# Swapping side chains in an antibody against a Bacillus DUF3081 protein

The target is a DUF3081 domain-containing protein from Bacillus: MSVNHTKTMLETLKEYPTCEISLTFKHDDGTPLFSICYQKNGYQITCLRSFITKTYNDIECTISVIDKALQNSYEKPLVNLN

The starting antibody Fv, numbered sequentially along each chain: VH: QVQLQESGPGLVKPSETLSLTCTVSGGPVLSSNHQWGWIRQPPGKGLEWIGSINYNRYTYYNPSLKSRVTISVDTSKNQFSLKMNSMTAADTAVYYCARERLSQGPSNLDDTGNMTEYWGQGTLVTVSS VL: QSALTQPPSVSGAPGQRVAISCTGSSADIDVEMAAHWYQQLPRTAPKLLIYGSNERPSGVPDRFSGSQSGTSASLVITGLQPEDEADYFCQSFDLIDSSDVFGTGTKVTVL

Predicted complex (target, then binder):
């Protein structure tokens, strides 16, 4: 998935600012890694192994973090309605 | 009191598969607040997380090891296991099994996630011809 | 790239204060959310010493404390005792890889 697609997906999350939608990232074997939604003026990332959550307020920092995950995962993120 | 005990061979030949088992006593091996992990320490060096298995049986692995590691659970024996293929001399280490804590749920921030609460005593695995 | 950087060694005389730093090597390893500390006495398994930046399990003396600020965490030992001579490891996680990350380890020497 390209950097432009990542940015577009994150901008779309921001249009739903109470976590109405989320993206779920998985390994190519289907193992869940983390989810991301937009809430409270930031991108909320939740680890799906431990359920630890961190909020990133800067979209460019968030893109950088997500791009590392795409190098380690071959599945496209899934959109979930919350 | 939860207790963890590693068992398995102390010597493995190069290219062979390591198989270790951790026996859990004092609590069930599948529990929604916990997960179970393997960590190793080469002699005189630091700690390296190998992987973990959670109560939903999802497995999470160190990316540098993922291609040759499998972790599984056997609830009938209250055990979890590590298999590591294609062992080399660089894999000589003390191997620990461990209980790890999960957060108290998705809606609560909890700074105890990924905490390694209990460690087994460790078992030395030497890879040698 | 998953590593937490610690000084290789620190030393102090009995009764002194020593501090051990733990710093994430990348933006996706964040000690601000979770920084745990383990003590490994010679020839023993590690044991949990500090969790959640500054919480002590039962049985850990209050001369051990933790703190964190920004991307760094610290373990502080006050009133250093000879039995505190050990290796100390921090731990956090890589949020994106869902991986545990340990520090490089610090040997504490009591002079």
């Amino acid at each position: 998935m390209s950097v432009n697609h990542t940015k577009t997906m994150l901008e779309t999350l921001k249009e739903y600012p109470t976590c109405e939608i989320s993206l779920t990232f998985k390994h190519d074997d289907g193992t869940p890694l983390f989810s991301i939604c937009y809430q409270k003026n930031g991108y909320q990332i939740t680890c799906l192994r431990s359920f630890i959550t961190k909020t990133y307020n800067d979209i460019e920092c968030t893109i950088s973090v997500i791009d590392k995950a795409l190098q380690n995962s071959y599945e496209k993120p899934l959109v979930n309605l919350n | 009191q939860v207790q963890l005990q590693e068992s398995g061979p102390g010597l493995v030949k190069p290219s062979e598969t390591l198989s270790l088992t951790c026996t859990v006593s004092g609590g069930p091996v599948l529990s929604s607040n916990h997960q179970w992990g393997w960590i190793r320490q080469p002699p005189g060096k630091g700690l390296e997380w190998i992987g973990s298995i959670n109560y939903n049986r999802y497995t999470y692995y160190n990316p540098s090891l993922k291609s040759r590691v499998t972790i599984s659970v056997d609830t009938s024996k209250n055990q979890f296991s590590l298999k590591m293929n294609s062992m080399t001399a660089a894999d000589t280490a003390v191997y620990y099994c461990a209980r790890e804590r999960l957060s108290q749920g998705p809606s609560n921030l909890d700074d105890t996630g990924n905490m390694t609460e209990y460690w087994g005593q460790g078992t030395l695995v030497t890879v040698s011809s | 790239q998953s590593a937490l950087t610690q000084p290789p060694s620190v030393s102090g005389a009995p009764g002194q204060r020593v501090a051990i730093s733990c710093t994430g090597s990348s933006a996706d390893i964040d000690v601000e959310m979770a920084a745990h500390w383990y003590q490994q006495l010679p020839r023993t398994a590690p044991k949990l010493l500090i969790y959640g930046s500054n919480e002590r399990p039962s049985g850990v003396p209050d001369r051990f404390s933790g703190s964190q600020s920004g991307t760094s965490a610290s373990l502080v030992i006050t009133g250093l005792q000879p039995e505190d001579e050990a290796d100390y490891f921090c731990q956090s996680f890589d949020l994106i890889d869902s991986s545990d990350v340990f520090g490089t380890g610090t040997k504490v020497t009591v002079l």

All structures and effects on binding here are a prediction model's presumably reasonable guesses, not measurements.

## Step 1: Light-chain D30W/I96D

The pair D30W/I96D is computed to be unfavorable. Asp30, in CDR-L1, has no stable contact, whereas Ile96, in CDR-L3, lies against target Phe34, Ile45, Val65 and Ala69. The variant cannot be placed reliably. A charge on that hydrophobic patch may be costly, though the bulky tryptophan could also contribute.

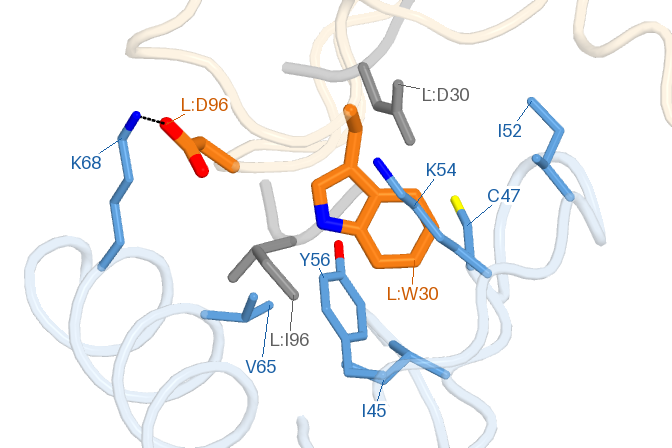
Light-chain D30W/I96D near target Ile45, Lys54 and Val65, with old side chains gray, new ones orange and target residues blue. The close-ups each come from a single predicted structure, whose polar contacts are dashed; the text counts only contacts that most of the models share.

## Step 2: Light-chain I96Q/S98V

I96Q/S98V gives a better predicted binder and becomes the working design. Gln96 rests on target Val65 and Lys68, away from Phe34. Val98 gives up serine's hydrogen bond to the target Leu33 backbone but packs against Phe34 as well as Arg49. Light-chain Leu95 also reaches target Phe34 and Tyr56. Better nonpolar packing may explain the pair's gain.

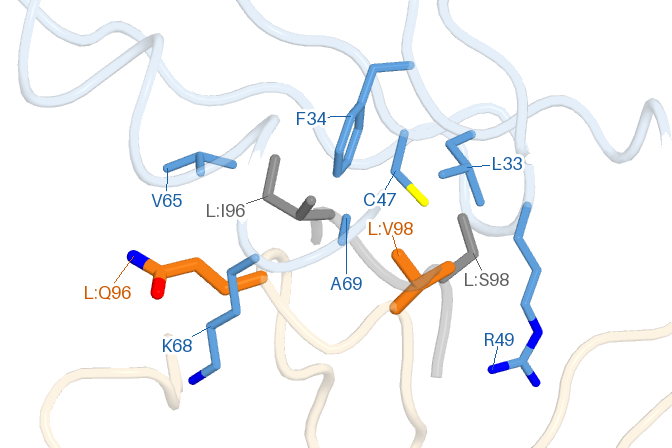
Light-chain I96Q/S98V beside target Phe34, Arg49, Val65 and Lys68.

## Step 3: Heavy-chain Y58M

Y58M is computed to be strongly unfavorable. Tyr58, in CDR-H2, covers target loop residues Thr31 and Pro32; with methionine, no dependable pose emerges. Aromatic rings stack well on proline, and a flexible chain probably substitutes poorly.

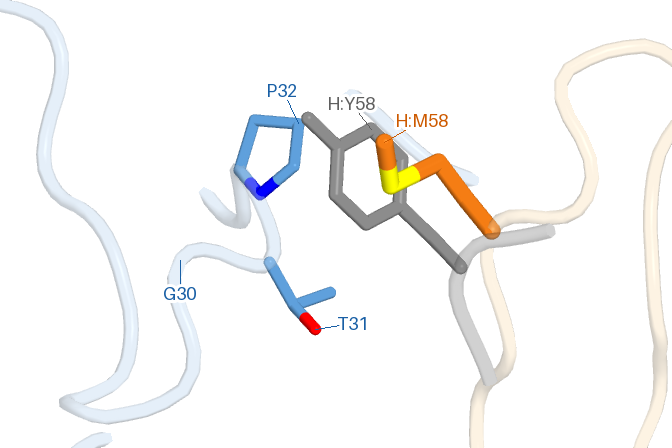
Heavy-chain Y58M near target Thr31 and Pro32.

## Step 4: Heavy-chain S52A/D111F

With S52A/D111F, the antibody is a much poorer predicted binder. Ser52, in CDR-H2, hydrogen-bonds to target Arg49, which alanine's side chain cannot do. Asp111, in CDR-H3, only grazes target Phe51 and Ile52. The new pose is uncertain, and either the missing hydroxyl or the added ring could be responsible.

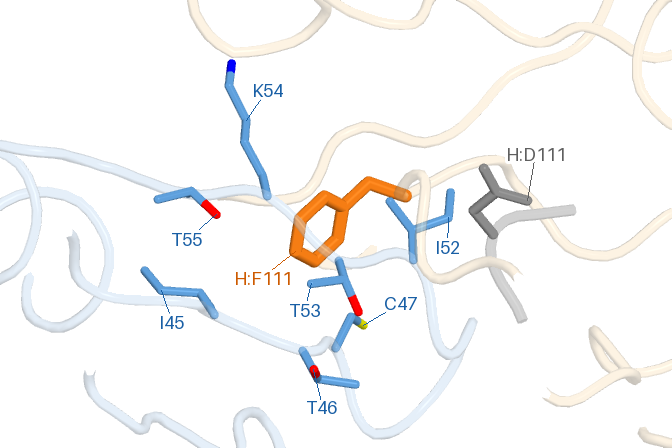
Heavy-chain D111F, overlaid on the earlier pose, near target Ile52 and Lys54.

## Step 5: Heavy-chain Y60E with light-chain D100F

Together, Y60E/D100F are computed to be unfavorable. Heavy-chain Tyr60 contacts target Thr31, Leu33 and Arg49 and hydrogen-bonds to the Pro32 backbone. Light-chain Asp100 forms a salt bridge with Arg49. The variant binds differently in the model, with neither replacement in lasting contact, perhaps because Arg49 loses both an aromatic neighbor and a countercharge.

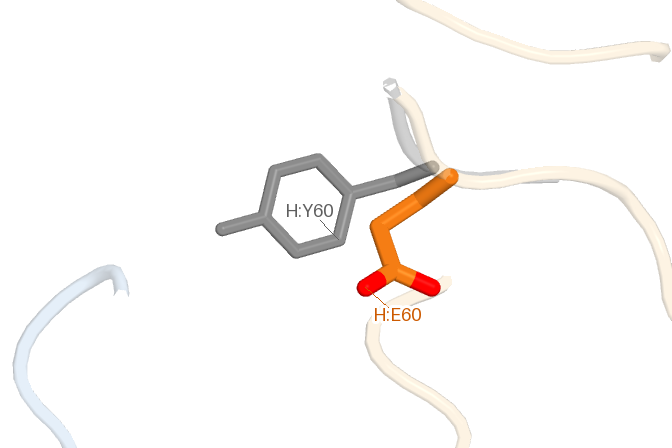
Heavy-chain Y60E, with the old binder overlaid on the new pose and no target residue close enough to draw.

## Step 6: Light-chain V98P/S99R

A far poorer predicted binder results from V98P/S99R. Val98 sits against target Phe34 and Arg49, while Ser99 brushes Arg49. The resulting complex is poorly defined. Proline may distort CDR-L3, and arginine may repel Arg49.

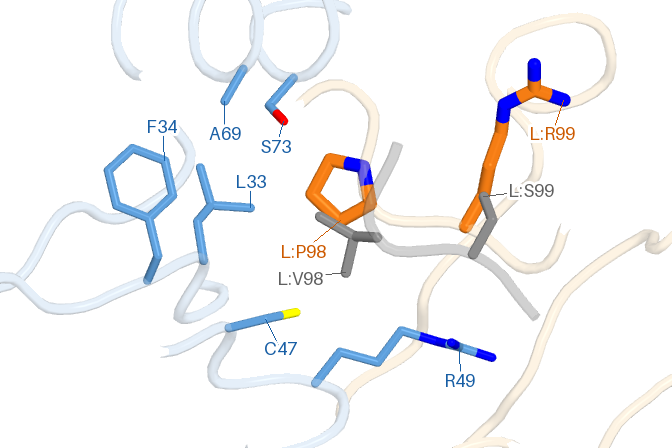
Light-chain V98P/S99R near target Phe34 and Arg49.

## Step 7: Light-chain D30E/Q96I

D30E/Q96I is computed to be roughly neutral and is not kept. Asp30, here salt-bridged to target Lys54, becomes a glutamate that simply packs against it. Ile96 meets target Val65 and Lys68 just as glutamine does. Position 96 seems to accept either uncharged side chain, unless the swaps offset each other.

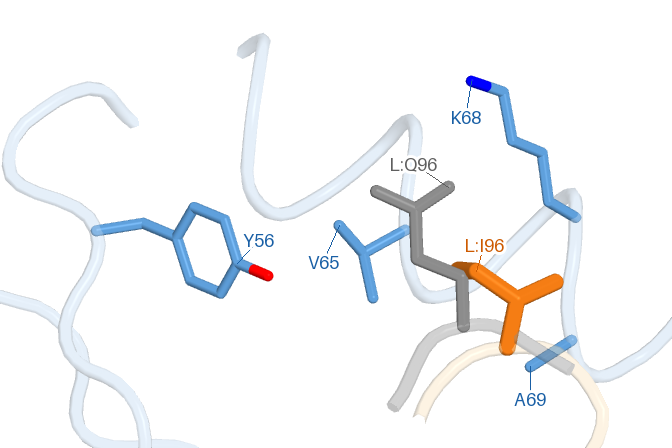
Light-chain Q96I beside target Val65 and Lys68.

## Step 8: Light-chain D28A/V98H

The swaps D28A/V98H are computed to be highly unfavorable. Asp28, in CDR-L1, makes no persistent contact, while Val98 fits against target Phe34 and Arg49. No convincing placement survives. The larger, polar histidine may fit badly, although an indirect effect of Ala28 remains possible.

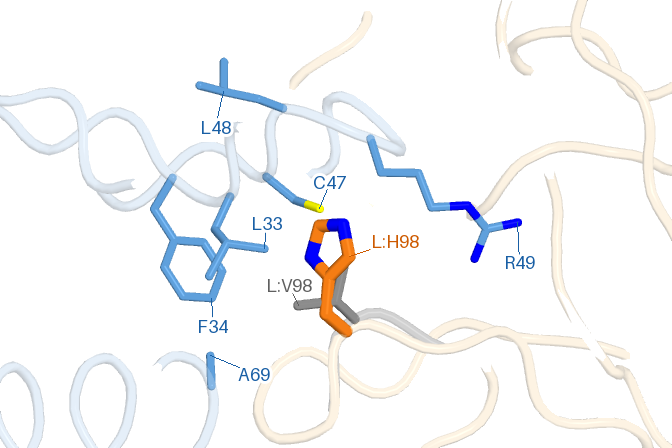
Light-chain V98H, overlaid on the earlier pose, near target Phe34, Cys47 and Arg49.

## Step 9: Heavy-chain S103Y

S103Y makes a much poorer predicted binder. Ser103, in CDR-H3, lies in faint contact with target Ser50 and Phe51, and tyrosine leaves the pose unresolved. There may be too little room for a ring beside this target turn.

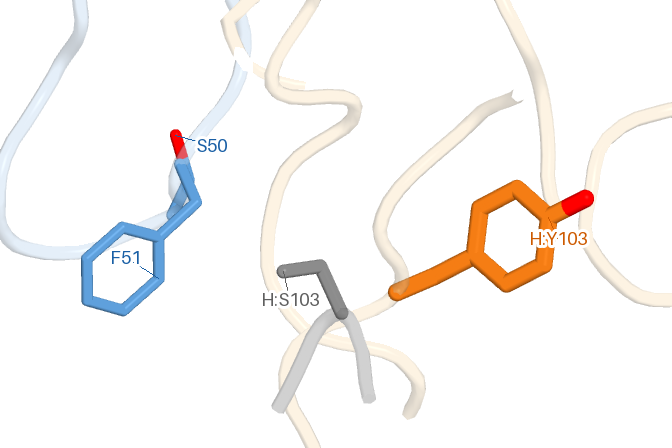
Heavy-chain S103Y, overlaid on the earlier pose, near target Ser50 and Phe51.

## Step 10: Heavy-chain D110I

D110I is computed to be very unfavorable. Asp110 has no consistent target partner, yet the isoleucine variant cannot be positioned with confidence. Contacts do not explain this; the aspartate may help shape CDR-H3.

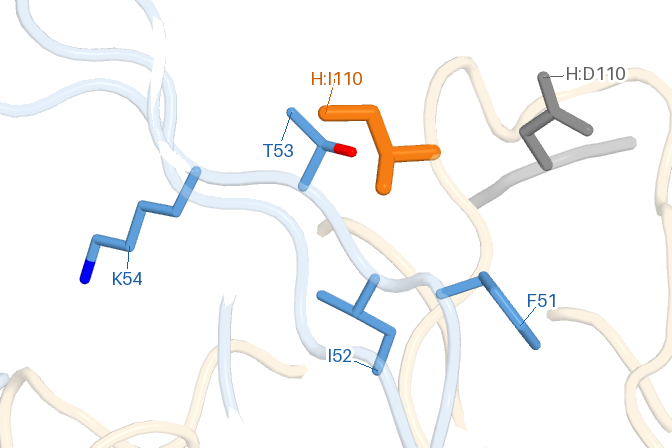
Heavy-chain D110I, overlaid on the earlier pose, near target Phe51, Ile52 and Thr53.

## Step 11: Light-chain L95F

L95F yields a better predicted binder and joins the working design. Leu95 touches target Phe34, Cys47, Lys54 and Tyr56. Phenylalanine loses Tyr56 but keeps the rest and adds Ile45, Ile52 and Val65. Its broad ring probably fills this largely hydrophobic surface between strands and helix more completely.

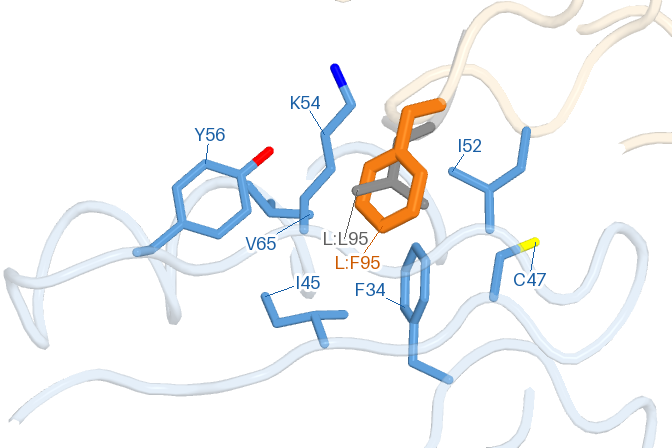
Light-chain L95F among target Phe34, Ile45, Ile52 and Val65.

## Step 12: Light-chain F93K/F95L

The combination F93K/F95L is computed to be strongly unfavorable. Phe93 spans target Cys47, Arg49, Ser50 and Ile52, next to the patch under Phe95. Without these rings, the model finds no reliable arrangement. Leu95 undoes the previous gain, and Lys93 probably adds a penalty by bringing positive charge near Arg49.

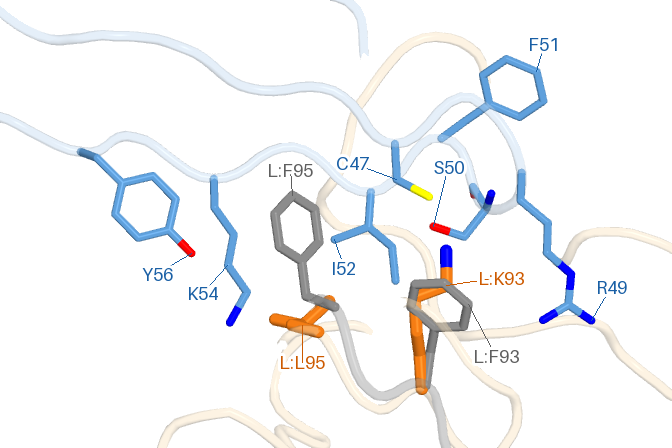
Light-chain F93K/F95L, overlaid on the earlier pose, near target Cys47, Arg49 and Ile52.

## Step 13: Heavy-chain Q35E with light-chain D30E

Q35E/D30E is computed to be favorable, and both swaps enter the working design. Heavy-chain Gln35, in CDR-H1, only skims target Arg49; glutamate packs against it and forms a salt bridge. Light-chain position 30 goes from no stable contact in this model to slight contact with target Lys54 and Tyr56. Light-chain Gln96 also gains a hydrogen bond to the target Ser64 backbone. The salt bridge is a plausible explanation, but neither swap is tested alone.

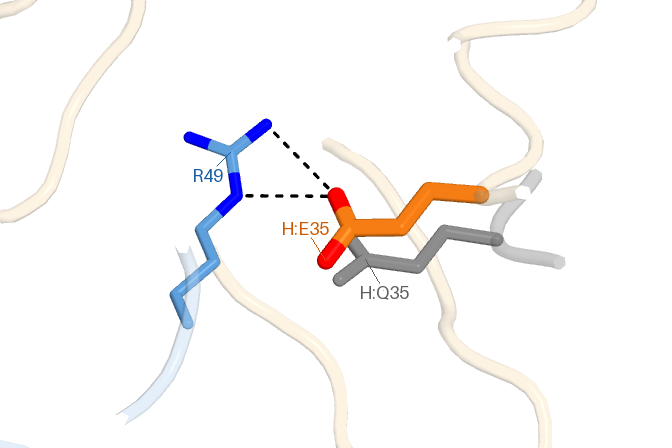
Heavy-chain Q35E beside target Arg49.

## Step 14: Heavy-chain N114R

The N114R variant is a far poorer predicted binder. Asn114, in CDR-H3, lies at the edge of target Arg49. With arginine, the pose shifts, the new charge ends up near target Lys68, and light-chain Gln96 loses its hydrogen bond. Repulsion from these basic target residues is a likely cause.

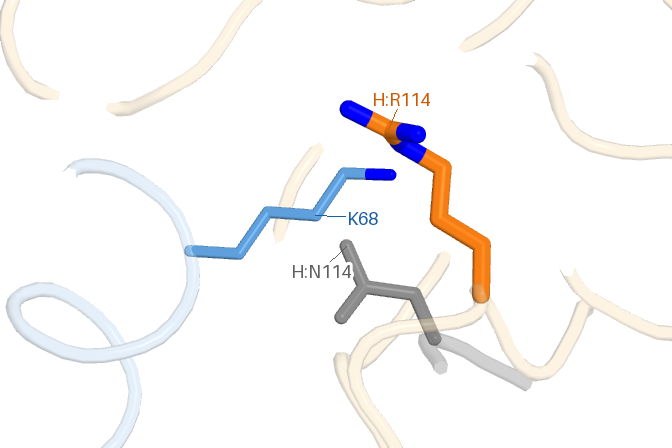
Heavy-chain N114R near target Lys68, with the old binder overlaid on the new pose.

## Step 15: Light-chain V98Y

On its own, V98Y is computed to be highly unfavorable. Val98 nestles against target Phe34, Cys47 and Arg49, with a backbone hydrogen bond to Arg49. Tyrosine hydrogen-bonds to the target Leu33 backbone and reaches Ser73, but the pose moves: heavy-chain Trp49 and Ser52 lose Arg49, and heavy-chain Tyr58 loses Pro32. The ring appears too large for this site.

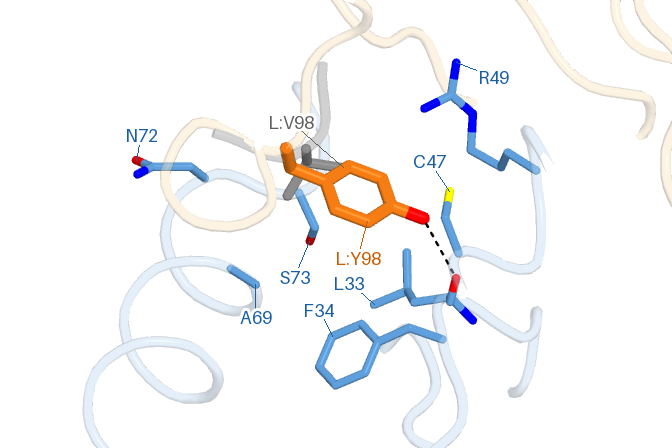
Light-chain V98Y near target Leu33, Arg49 and Ser73, with the old binder overlaid on the new pose.

## Step 16: Heavy-chain Y60H

Y60H produces a much poorer predicted binder. Tyr60 lies against target Thr31 and Arg49 and hydrogen-bonds to the Pro32 backbone; histidine gives no trustworthy pose. The shorter side chain probably cannot reproduce both the packing and the bond.

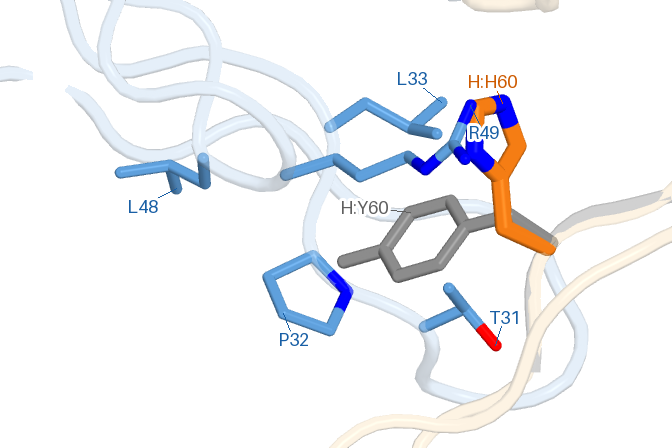
Heavy-chain Y60H, overlaid on the earlier pose, near target Thr31, Pro32 and Arg49.

## What the predictions favor

The best design carries heavy-chain Q35E and light-chain D30E/L95F/I96Q/S98V. It is a far better predicted binder than the start, with a confidently modelled interface.

Its sequence: VH: QVQLQESGPGLVKPSETLSLTCTVSGGPVLSSNHEWGWIRQPPGKGLEWIGSINYNRYTYYNPSLKSRVTISVDTSKNQFSLKMNSMTAADTAVYYCARERLSQGPSNLDDTGNMTEYWGQGTLVTVSS VL: QSALTQPPSVSGAPGQRVAISCTGSSADIEVEMAAHWYQQLPRTAPKLLIYGSNERPSGVPDRFSGSQSGTSASLVITGLQPEDEADYFCQSFDFQDVSDVFGTGTKVTVL

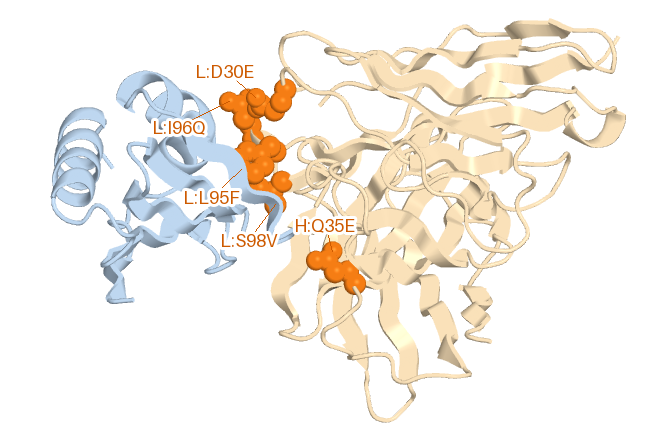
The final complex, with the target pale blue, the binder pale orange and side chains that differ from the start as orange spheres.

The predictions favor surrounding target Arg49 with acids (heavy-chain Glu35 and Glu100, light-chain Asp100), supported by the heavy-chain Ser52 hydroxyl and Trp49 ring. Target Thr31 and Pro32 suit tyrosines at heavy-chain 58 and 60.

The hydrophobic surface around target Phe34, Ile45, Cys47 and Ile52 suits phenylalanines at light-chain 93 and 95, with a compact valine at 98. Light-chain 96 appears to accept glutamine or isoleucine, while neighboring Asp97 pairs with target Lys68.

The predictions argue against positive charge near target Arg49 or Lys68, large rings at light-chain 98 or heavy-chain 103, and isoleucine in place of heavy-chain Asp110, even though that aspartate makes no lasting contact.